Engineer: The target is from human regulator of telomere elongation helicase 1: SMGKQGQHAVSAYLADARRALGSAGCSQLLAALTAYKQDDDLDKVLAVLAALTTAKPEDFPLLHRFSMFVRPHHKQRFSQTCTDLTGRPYPGMEPPG

The starting binder is an 85-residue minibinder: MDEELEERFERVKRRLRFFIRIVRRDLSSGGGSGDEKHELRRLFRPLRELARRVYRGPGDEDAIREAAEIIDEAIEFLERIVRRR

Folding the sequences together gives this model.
């Protein structure tokens, strides 16, 4: 129940990913996410994300929003990689503030 | 005009740099083959010459466009390598 907002965010992300990347791209993204949850390999999921979300700048929000799935010990590497791939300041997940 | 082309070129370079790093890590861990290294060299040899032309200045739009196309082809190859894993 505490994940109700999280479930809506995940559903919205996947709907947006399907719309932007197509069925095949979205399936590749889901497979990469599933593998990341099992093997904790950030490099593999970053490679898939870079392939799918960085060819066109309009897809950069899908790259950035993937941070909701990134584990805490990977957040800094993820943020730096996003900056490297986009050439843009990482918008951050935070902040109330 | 040349700002838009330059932005596209910089984005393509960032993607290329990222995928090269990942593929080199895979090859260093013993996962790659001589065929993959040979294909990378084949793709990058003409790119080095085009990069010299592009780096001299923004006036050669044809060279920039050609370099972007060659880089896109190299990225597609690197993506296929990554997907096999």
């Amino acid at each position: 129940s505490m994940g109700k907002q999280g479930q809506h965010a995940v559903s919205a992300y996947l709907a947006d990913a399907r719309r932007a990347l197509g069925s095949a791209g979205c399936s590749q993204l889901l497979a990469a996410l599933t593998a990341y949850k099992q093997d904790d390999d950030l490099d593999k999921v970053l490679a898939v994300l870079a392939a799918l979300t960085t060819a066109k700048p309009e897809d950069f929000p899908l790259l950035h929003r993937f941070s909701m799935f990134v584990r805490p010990h990977h957040k800094q590497r993820f943020s730096q990689t996003c900056t490297d791939l986009t050439g843009r300041p990482y918008p951050g997940m935070e902040p109330p503030g | 005009m040349d700002e838009e082309l330059e932005e596209r070129f910089e984005r393509v370079k960032r993607r290329l740099r990222f995928f090269i790093r990942i593929v080199r890590r895979d090859l260093s861990s013993g996962g790659g083959s001589g065929d993959e290294k040979h294909e990378l060299r084949r793709l990058f040899r003409p790119l080095r010459e085009l990069a010299r032309r592009v780096y001299r200045g923004p006036g050669d739009e044809d060279a920039i466009r050609e370099a972007a196309e060659i880089i896109d082809e190299a990225i597609e190859f690197l993506e296929r390598i990554v997907r096999r894993r």

Where do they meet?

Analyst: The binder's first helix lies across a largely helical target surface, including Asp43 to Ala51, the loop at Thr54 and Ala55, and Thr81 to Gly87. Every structure and binding effect here is computed, not measured. Each mutant is compared with the reference, the best design so far.

Engineer: Binder Arg25 forms a salt bridge with target Asp43. Does serine in place of Arg25 cost us any binding?

Analyst: No, predicted binding holds. Serine makes no steady target contact, so the bridge appears dispensable. With no gain, the reference stays.

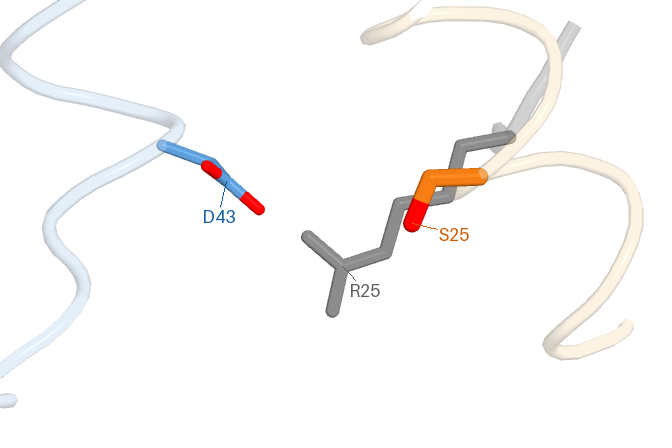
Serine in place of Arg25 near target Asp43, with the old side chain gray, the new one orange and target residues blue. Throughout, dashed lines are the polar contacts of just the one model drawn; a bond that most other predictions lack is treated as absent in the text.

Engineer: Would alanine in place of Asp26, with glycine in place of Pro46, make a stronger or weaker candidate? Neither binder residue steadily touches the target.

Analyst: Stronger, by prediction, and this becomes the reference. The new residues make no steady contact either, but binder Arg14 gains a hydrogen bond to the backbone of target Leu85, and binder Glu79 one to target Gln28. Removing a proline from the second helix may let the binder settle differently, though neither edit can be credited separately.

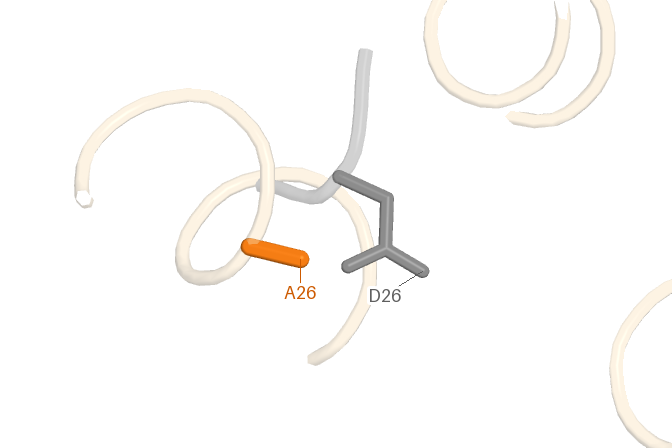
Alanine in place of Asp26, with no target residue close enough to draw.

Engineer: Binder Arg15 hydrogen-bonds to target Thr54 and rests against Thr54 and Ala55, while binder Ile22 lies against target Asp43. Is glutamine in place of Arg15, with methionine in place of Ile22, harmful or helpful?

Analyst: Very harmful in the prediction, and both are dropped. The binder has no reliable placement, so there are no new contacts to read, and either edit could be responsible.

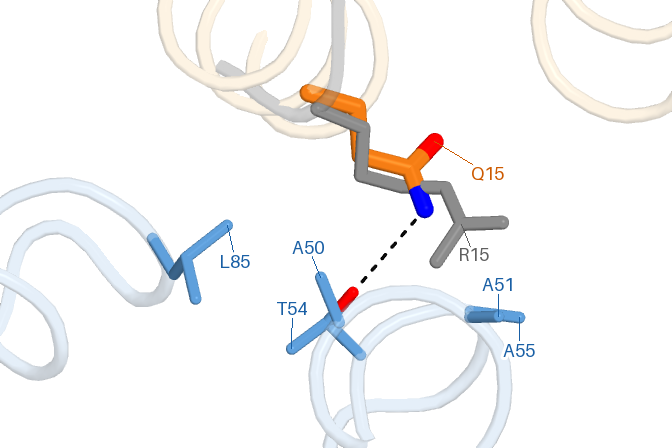
Glutamine in place of Arg15, with target Ala50, Ala51, Thr54, Ala55 and Leu85.

Engineer: Binder Val82, in the third helix, only grazes target Ala35 and Lys44. Does leucine in place of Val82 cost anything?

Analyst: No cost; modelled binding is level. The longer leucine leans on target Lys44, and binder Arg85 gains a salt bridge with target Asp41. These peripheral contacts seem to add little, and valine stays.

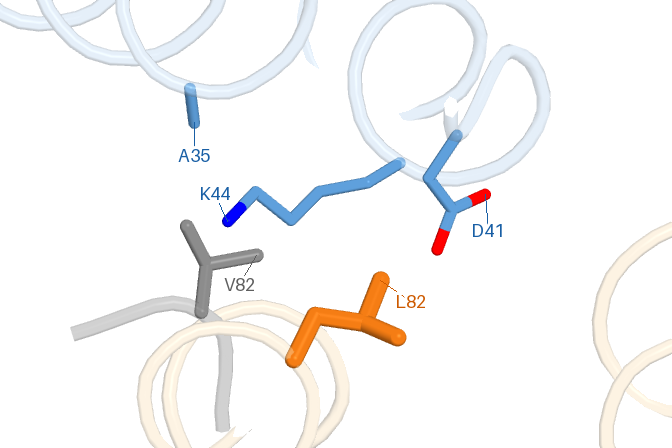
Leucine in place of Val82, with target Ala35, Asp41 and Lys44.

Engineer: In the reference, the binder's terminal Arg85 has no steady partner. Is the mutant with glutamate in place of Arg85 stronger or weaker?

Analyst: Neither; it is predicted to be equivalent. Glutamate pairs with target Lys44, while binder Glu79 loses its hydrogen bond to target Gln28. The changes may cancel, or both may be minor. We keep arginine.

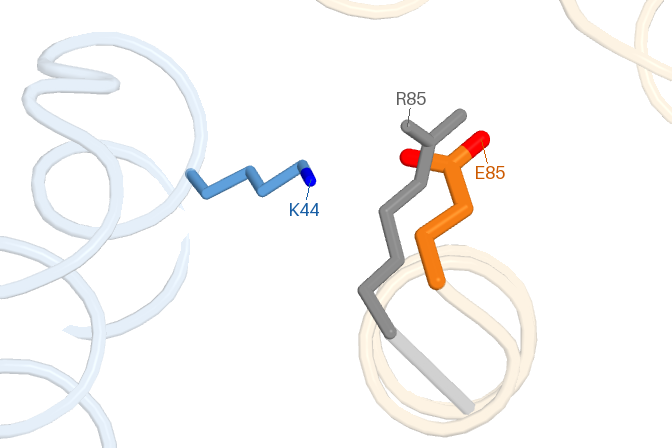
Glutamate in place of Arg85, with target Lys44.

Engineer: Is glutamine in place of Arg15 harmful or helpful by itself? That is the binder arginine against target Thr54 and Ala55.

Analyst: Harmful, the prediction says, though less so than alongside methionine at 22. Glutamine hydrogen-bonds to target Thr54 and the Ala50 backbone, but no longer packs against the loop, and binder Phe19 loses touch with target Ala51. Hydrogen bonds alone apparently cannot replace arginine's long side chain, so it stays.

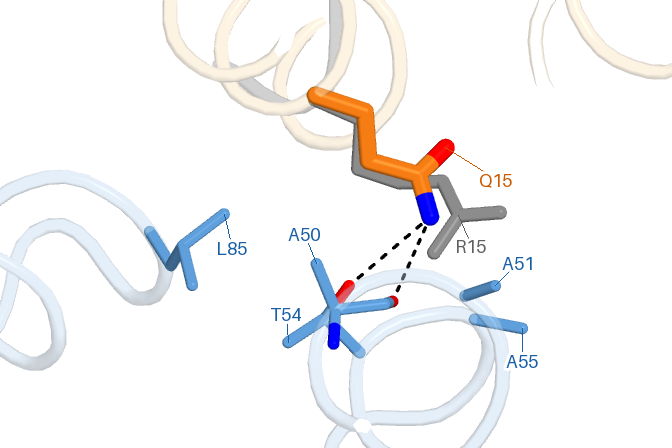
Glutamine in place of Arg15, with target Ala50, Ala51, Thr54, Ala55 and Leu85.

Engineer: Binder Arg25 lies against target Asp43 and pairs with its charge, close to the positive target Arg77. Does lysine in place of Arg25 cost us binding?

Analyst: No, computed binding holds. Lysine keeps the packing, the bridge and the like-charged neighbor. Since serine is tolerated too, the attraction may be partly offset by repulsion from target Arg77. The reference stands.

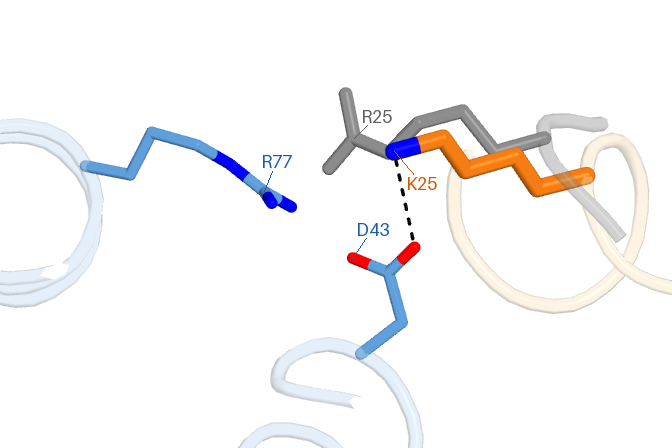
Lysine in place of Arg25, with target Asp43 and Arg77.

Engineer: Binder Phe19 covers target Ala47, Ala50 and Ala51. Would glutamine in place of Phe19 give a stronger or weaker candidate?

Analyst: Far weaker by prediction, with no dependable arrangement of the complex. Those small alanines offer a flat, nonpolar patch that suits an aromatic ring. A polar amide probably covers it poorly and finds no side chain there to hydrogen-bond with. Phenylalanine stays.

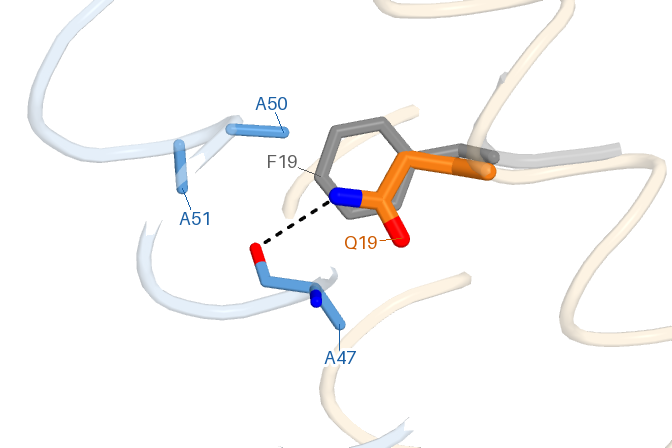
Glutamine in place of Phe19, with target Ala47, Ala50 and Ala51.

Engineer: Is methionine in place of Arg15, with methionine in place of Leu40, harmful or helpful? The binder's arginine meets target Thr54 and Ala55; its leucine has no steady target contact.

Analyst: Severely harmful, as modelled, leaving the binder's position uncertain. Methionine is long but cannot donate arginine's hydrogen bond. Together with the glutamine result, that suggests position 15 needs both reach and a donor, although the edit at 40 could also disturb the fold. Neither is kept.

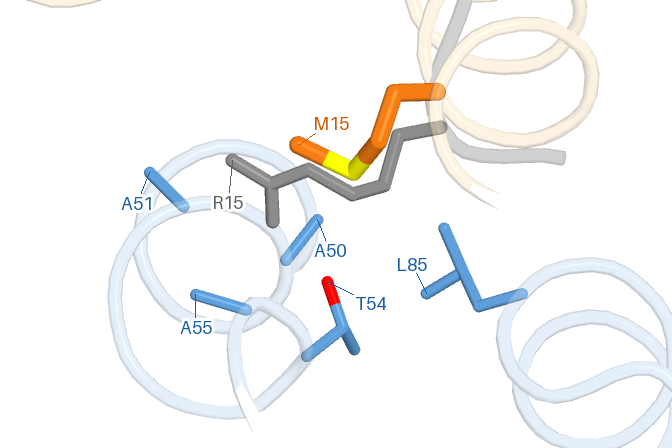
Methionine in place of Arg15, with target Ala50, Ala51, Thr54, Ala55 and Leu85.

Engineer: Binder Arg14 lies along target Leu85, Thr86 and Gly87, bonding to the Leu85 backbone. Binder Glu79 hydrogen-bonds to target Gln28. Does histidine in place of Arg14, with lysine in place of Glu79, cost anything?

Analyst: Yes, much of the predicted binding is lost, and no trustworthy pose emerges. Histidine may fall short of the target backbone, and lysine reverses the charge at 79, but their effects cannot be separated. Both are discarded.

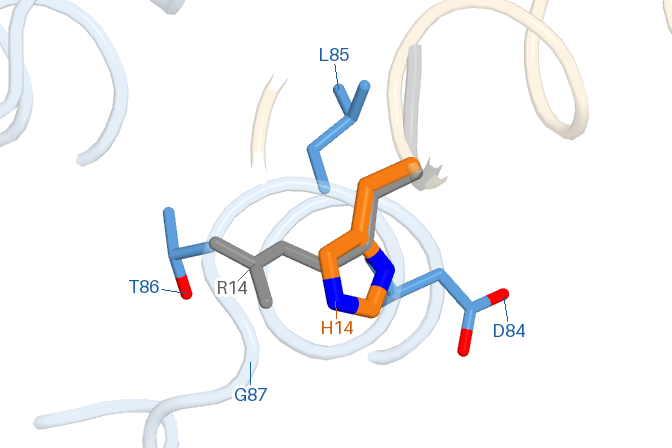
Histidine in place of Arg14, laid onto the earlier design's pose, with target Asp84, Leu85, Thr86 and Gly87.

Engineer: Binder Asp72, in the third helix, has no lasting contact with the target. Is the mutant with lysine in place of Asp72 stronger or weaker?

Analyst: Stronger, the prediction suggests, and it becomes the reference. Lysine has no steady partner on the target either, so contacts do not explain the gain. It might ease repulsion along this acid-rich binder helix.

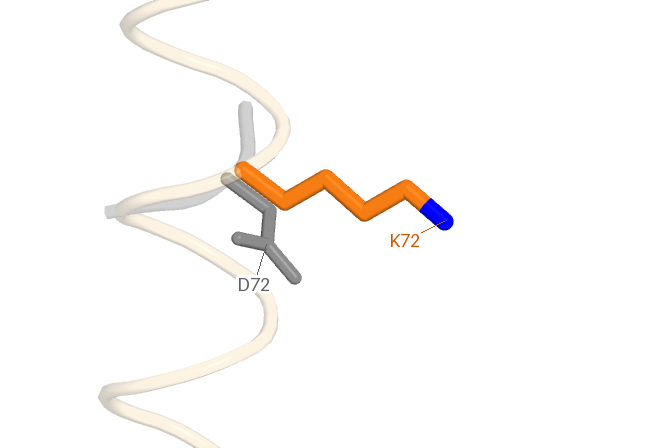
Lysine in place of Asp72, with no target residue near enough to draw.

Engineer: Binder Ile75 rests on target Ala51. Is valine in place of Ile75 harmful or helpful?

Analyst: Helpful, as computed, and this mutant is the new reference. Valine sits against target Val48 instead. It is still branched and nonpolar but one carbon smaller, which may let the third helix fit more comfortably against the target.

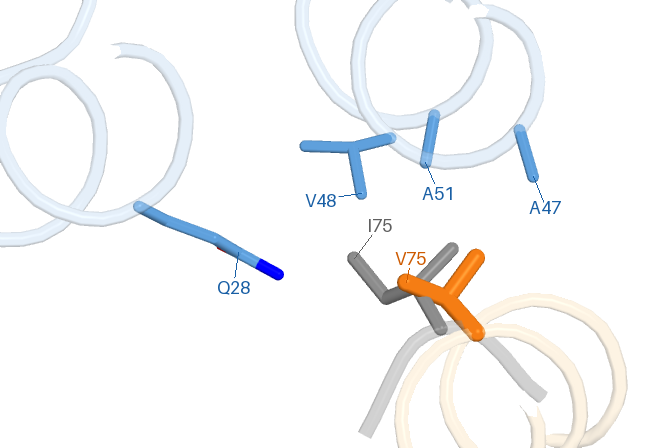
Valine in place of Ile75, with target Gln28, Ala47, Val48 and Ala51.

Engineer: Binder Phe18 nestles among target Leu46, Ala47, Ala50, Thr81 and Leu85. Binder Glu79 now touches target Val48 as well as bonding to Gln28. Does tyrosine in place of Phe18, with phenylalanine in place of Glu79, cost us binding?

Analyst: Yes, the predicted loss is large, and neither is kept. Tyrosine loses contact with target Leu46 and Ala47. The new phenylalanine lies on target Ala31 and Ala32, giving up Gln28 and Val48. Binder Arg15 also loses a hydrogen bond that the reference makes to the backbone of target Ala50. Both helices seem to fit less well, but this pair alone cannot apportion the damage.

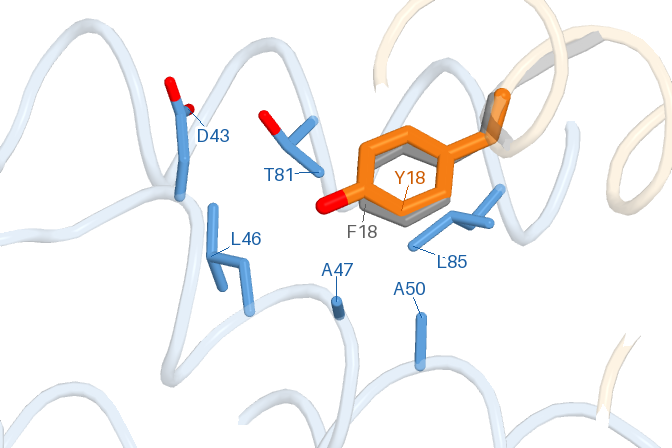
Tyrosine in place of Phe18, with target Asp43, Leu46, Ala47, Ala50, Thr81 and Leu85.

Engineer: With only tyrosine in place of Phe18, in that same target pocket, is the candidate stronger or weaker?

Analyst: Weaker by prediction, though less drastically. The ring keeps target Leu46, Ala50, Thr81 and Leu85 but loses Ala47, and binder Arg15 again loses its bond to target Ala50. The added hydroxyl probably fits poorly in this mostly nonpolar pocket. The pair's larger loss suggests that phenylalanine at 79 does additional harm. The reference is unchanged.

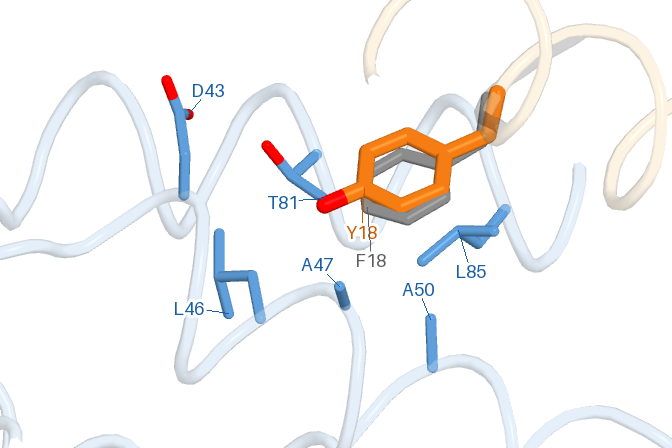
Tyrosine in place of Phe18, with target Asp43, Leu46, Ala47, Ala50, Thr81 and Leu85.

Engineer: Binder Arg21 forms a salt bridge with target Asp84. Is histidine in place of Arg21 harmful or helpful?

Analyst: Neither; the computed effect is roughly neutral. The shorter, usually uncharged histidine makes no steady target contact. This bridge may contribute little because water competes for its charges. Arginine remains.

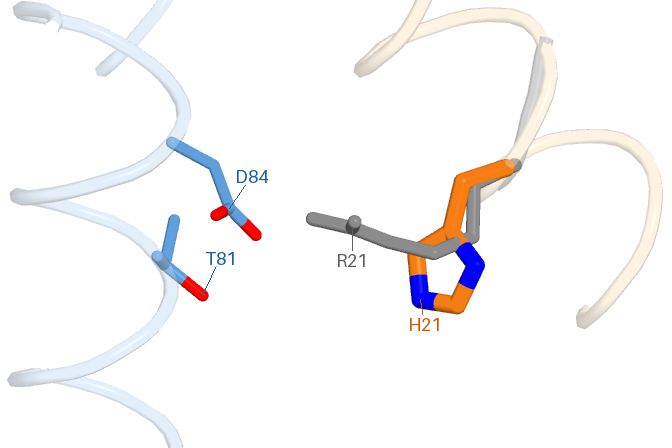
Histidine in place of Arg21, with target Thr81 and Asp84.

Engineer: Binder Glu49, in the second helix, has no steady target contact. Does alanine in place of Glu49 cost anything?

Analyst: No, predicted binding is about the same. Alanine also stays clear of the target and suits a helix, which likely explains the tolerance. It is not carried forward.

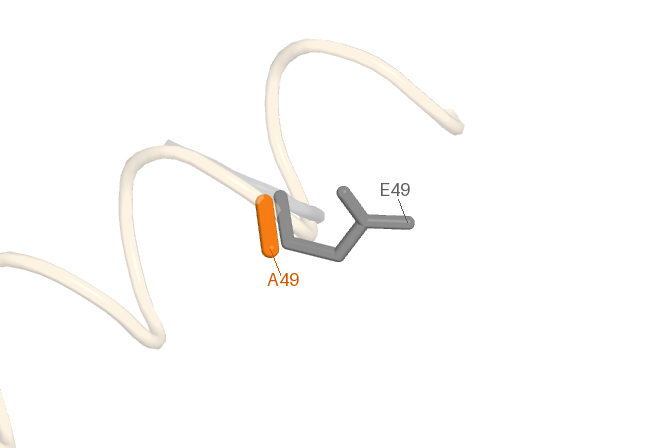
Alanine in place of Glu49, with no target residue close enough to draw.

Engineer: Would lysine in place of Gly31, in a binder loop, together with alanine in place of Glu49, be stronger or weaker? Neither original residue holds on to the target.

Analyst: Neither; the mutant looks equivalent in the prediction. Neither replacement engages the target, so the loop seems to accept a charged side chain without benefit. The reference stays.

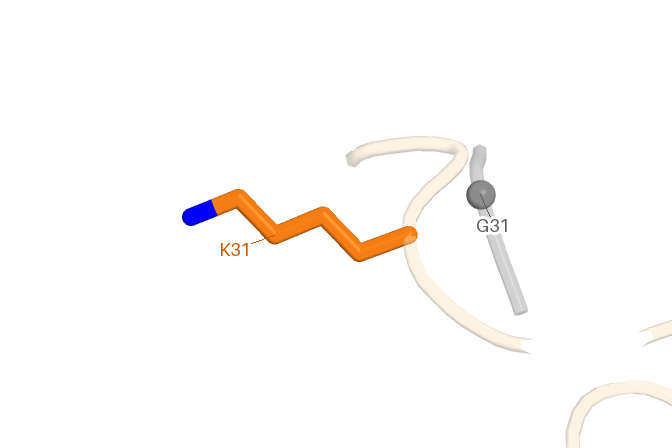
Lysine in place of Gly31, with no target residue near enough to draw.

Engineer: Which design is best overall?

Analyst: The one with alanine in place of Asp26, glycine in place of Pro46, lysine in place of Asp72 and valine in place of Ile75. It is predicted to bind far better than the start, with a confidently modelled interface: MDEELEERFERVKRRLRFFIRIVRRALSSGGGSGDEKHELRRLFRGLRELARRVYRGPGDEDAIREAAEIIKEAVEFLERIVRRR

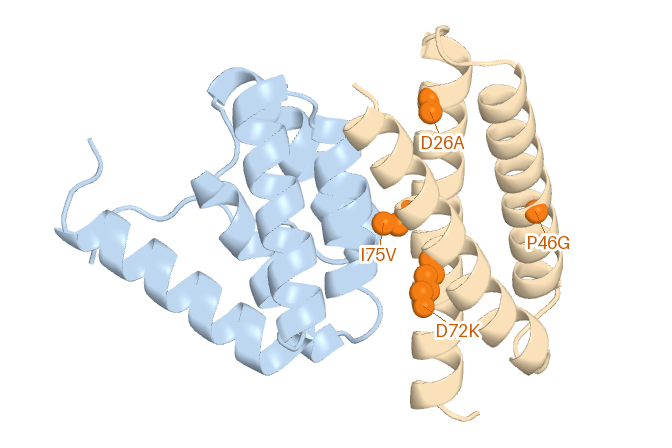
The final complex, target pale blue and binder pale orange, with side chains that differ from the start as orange spheres.

Engineer: So what does this target want from a binder?

Analyst: The predictions favor a nonpolar center on the binder's first helix: Phe18 in the pocket by target Leu46 and Leu85, and Phe19 over the target's alanine patch. Around it they favor long hydrogen-bond donors, most clearly Arg15 at target Thr54 and Ala55. Binder Arg14 holds the target's Leu85 and Thr86 backbone, though it is never edited alone. Binder Arg11, unedited throughout, meets target Ala55, Pro57 and Phe60.

On the binder's third helix, they favor a compact valine at 75 against target Val48 and, more tentatively, keeping Glu79 beside target Gln28. Edits away from the contacts can help too, as lysine at 72 shows, whereas salt bridges from binder positions 21, 25 and 85 seem optional. They argue against a hydroxyl on the ring at 18, a polar amide at 19, and giving up arginine's reach and hydrogen bonding at 15.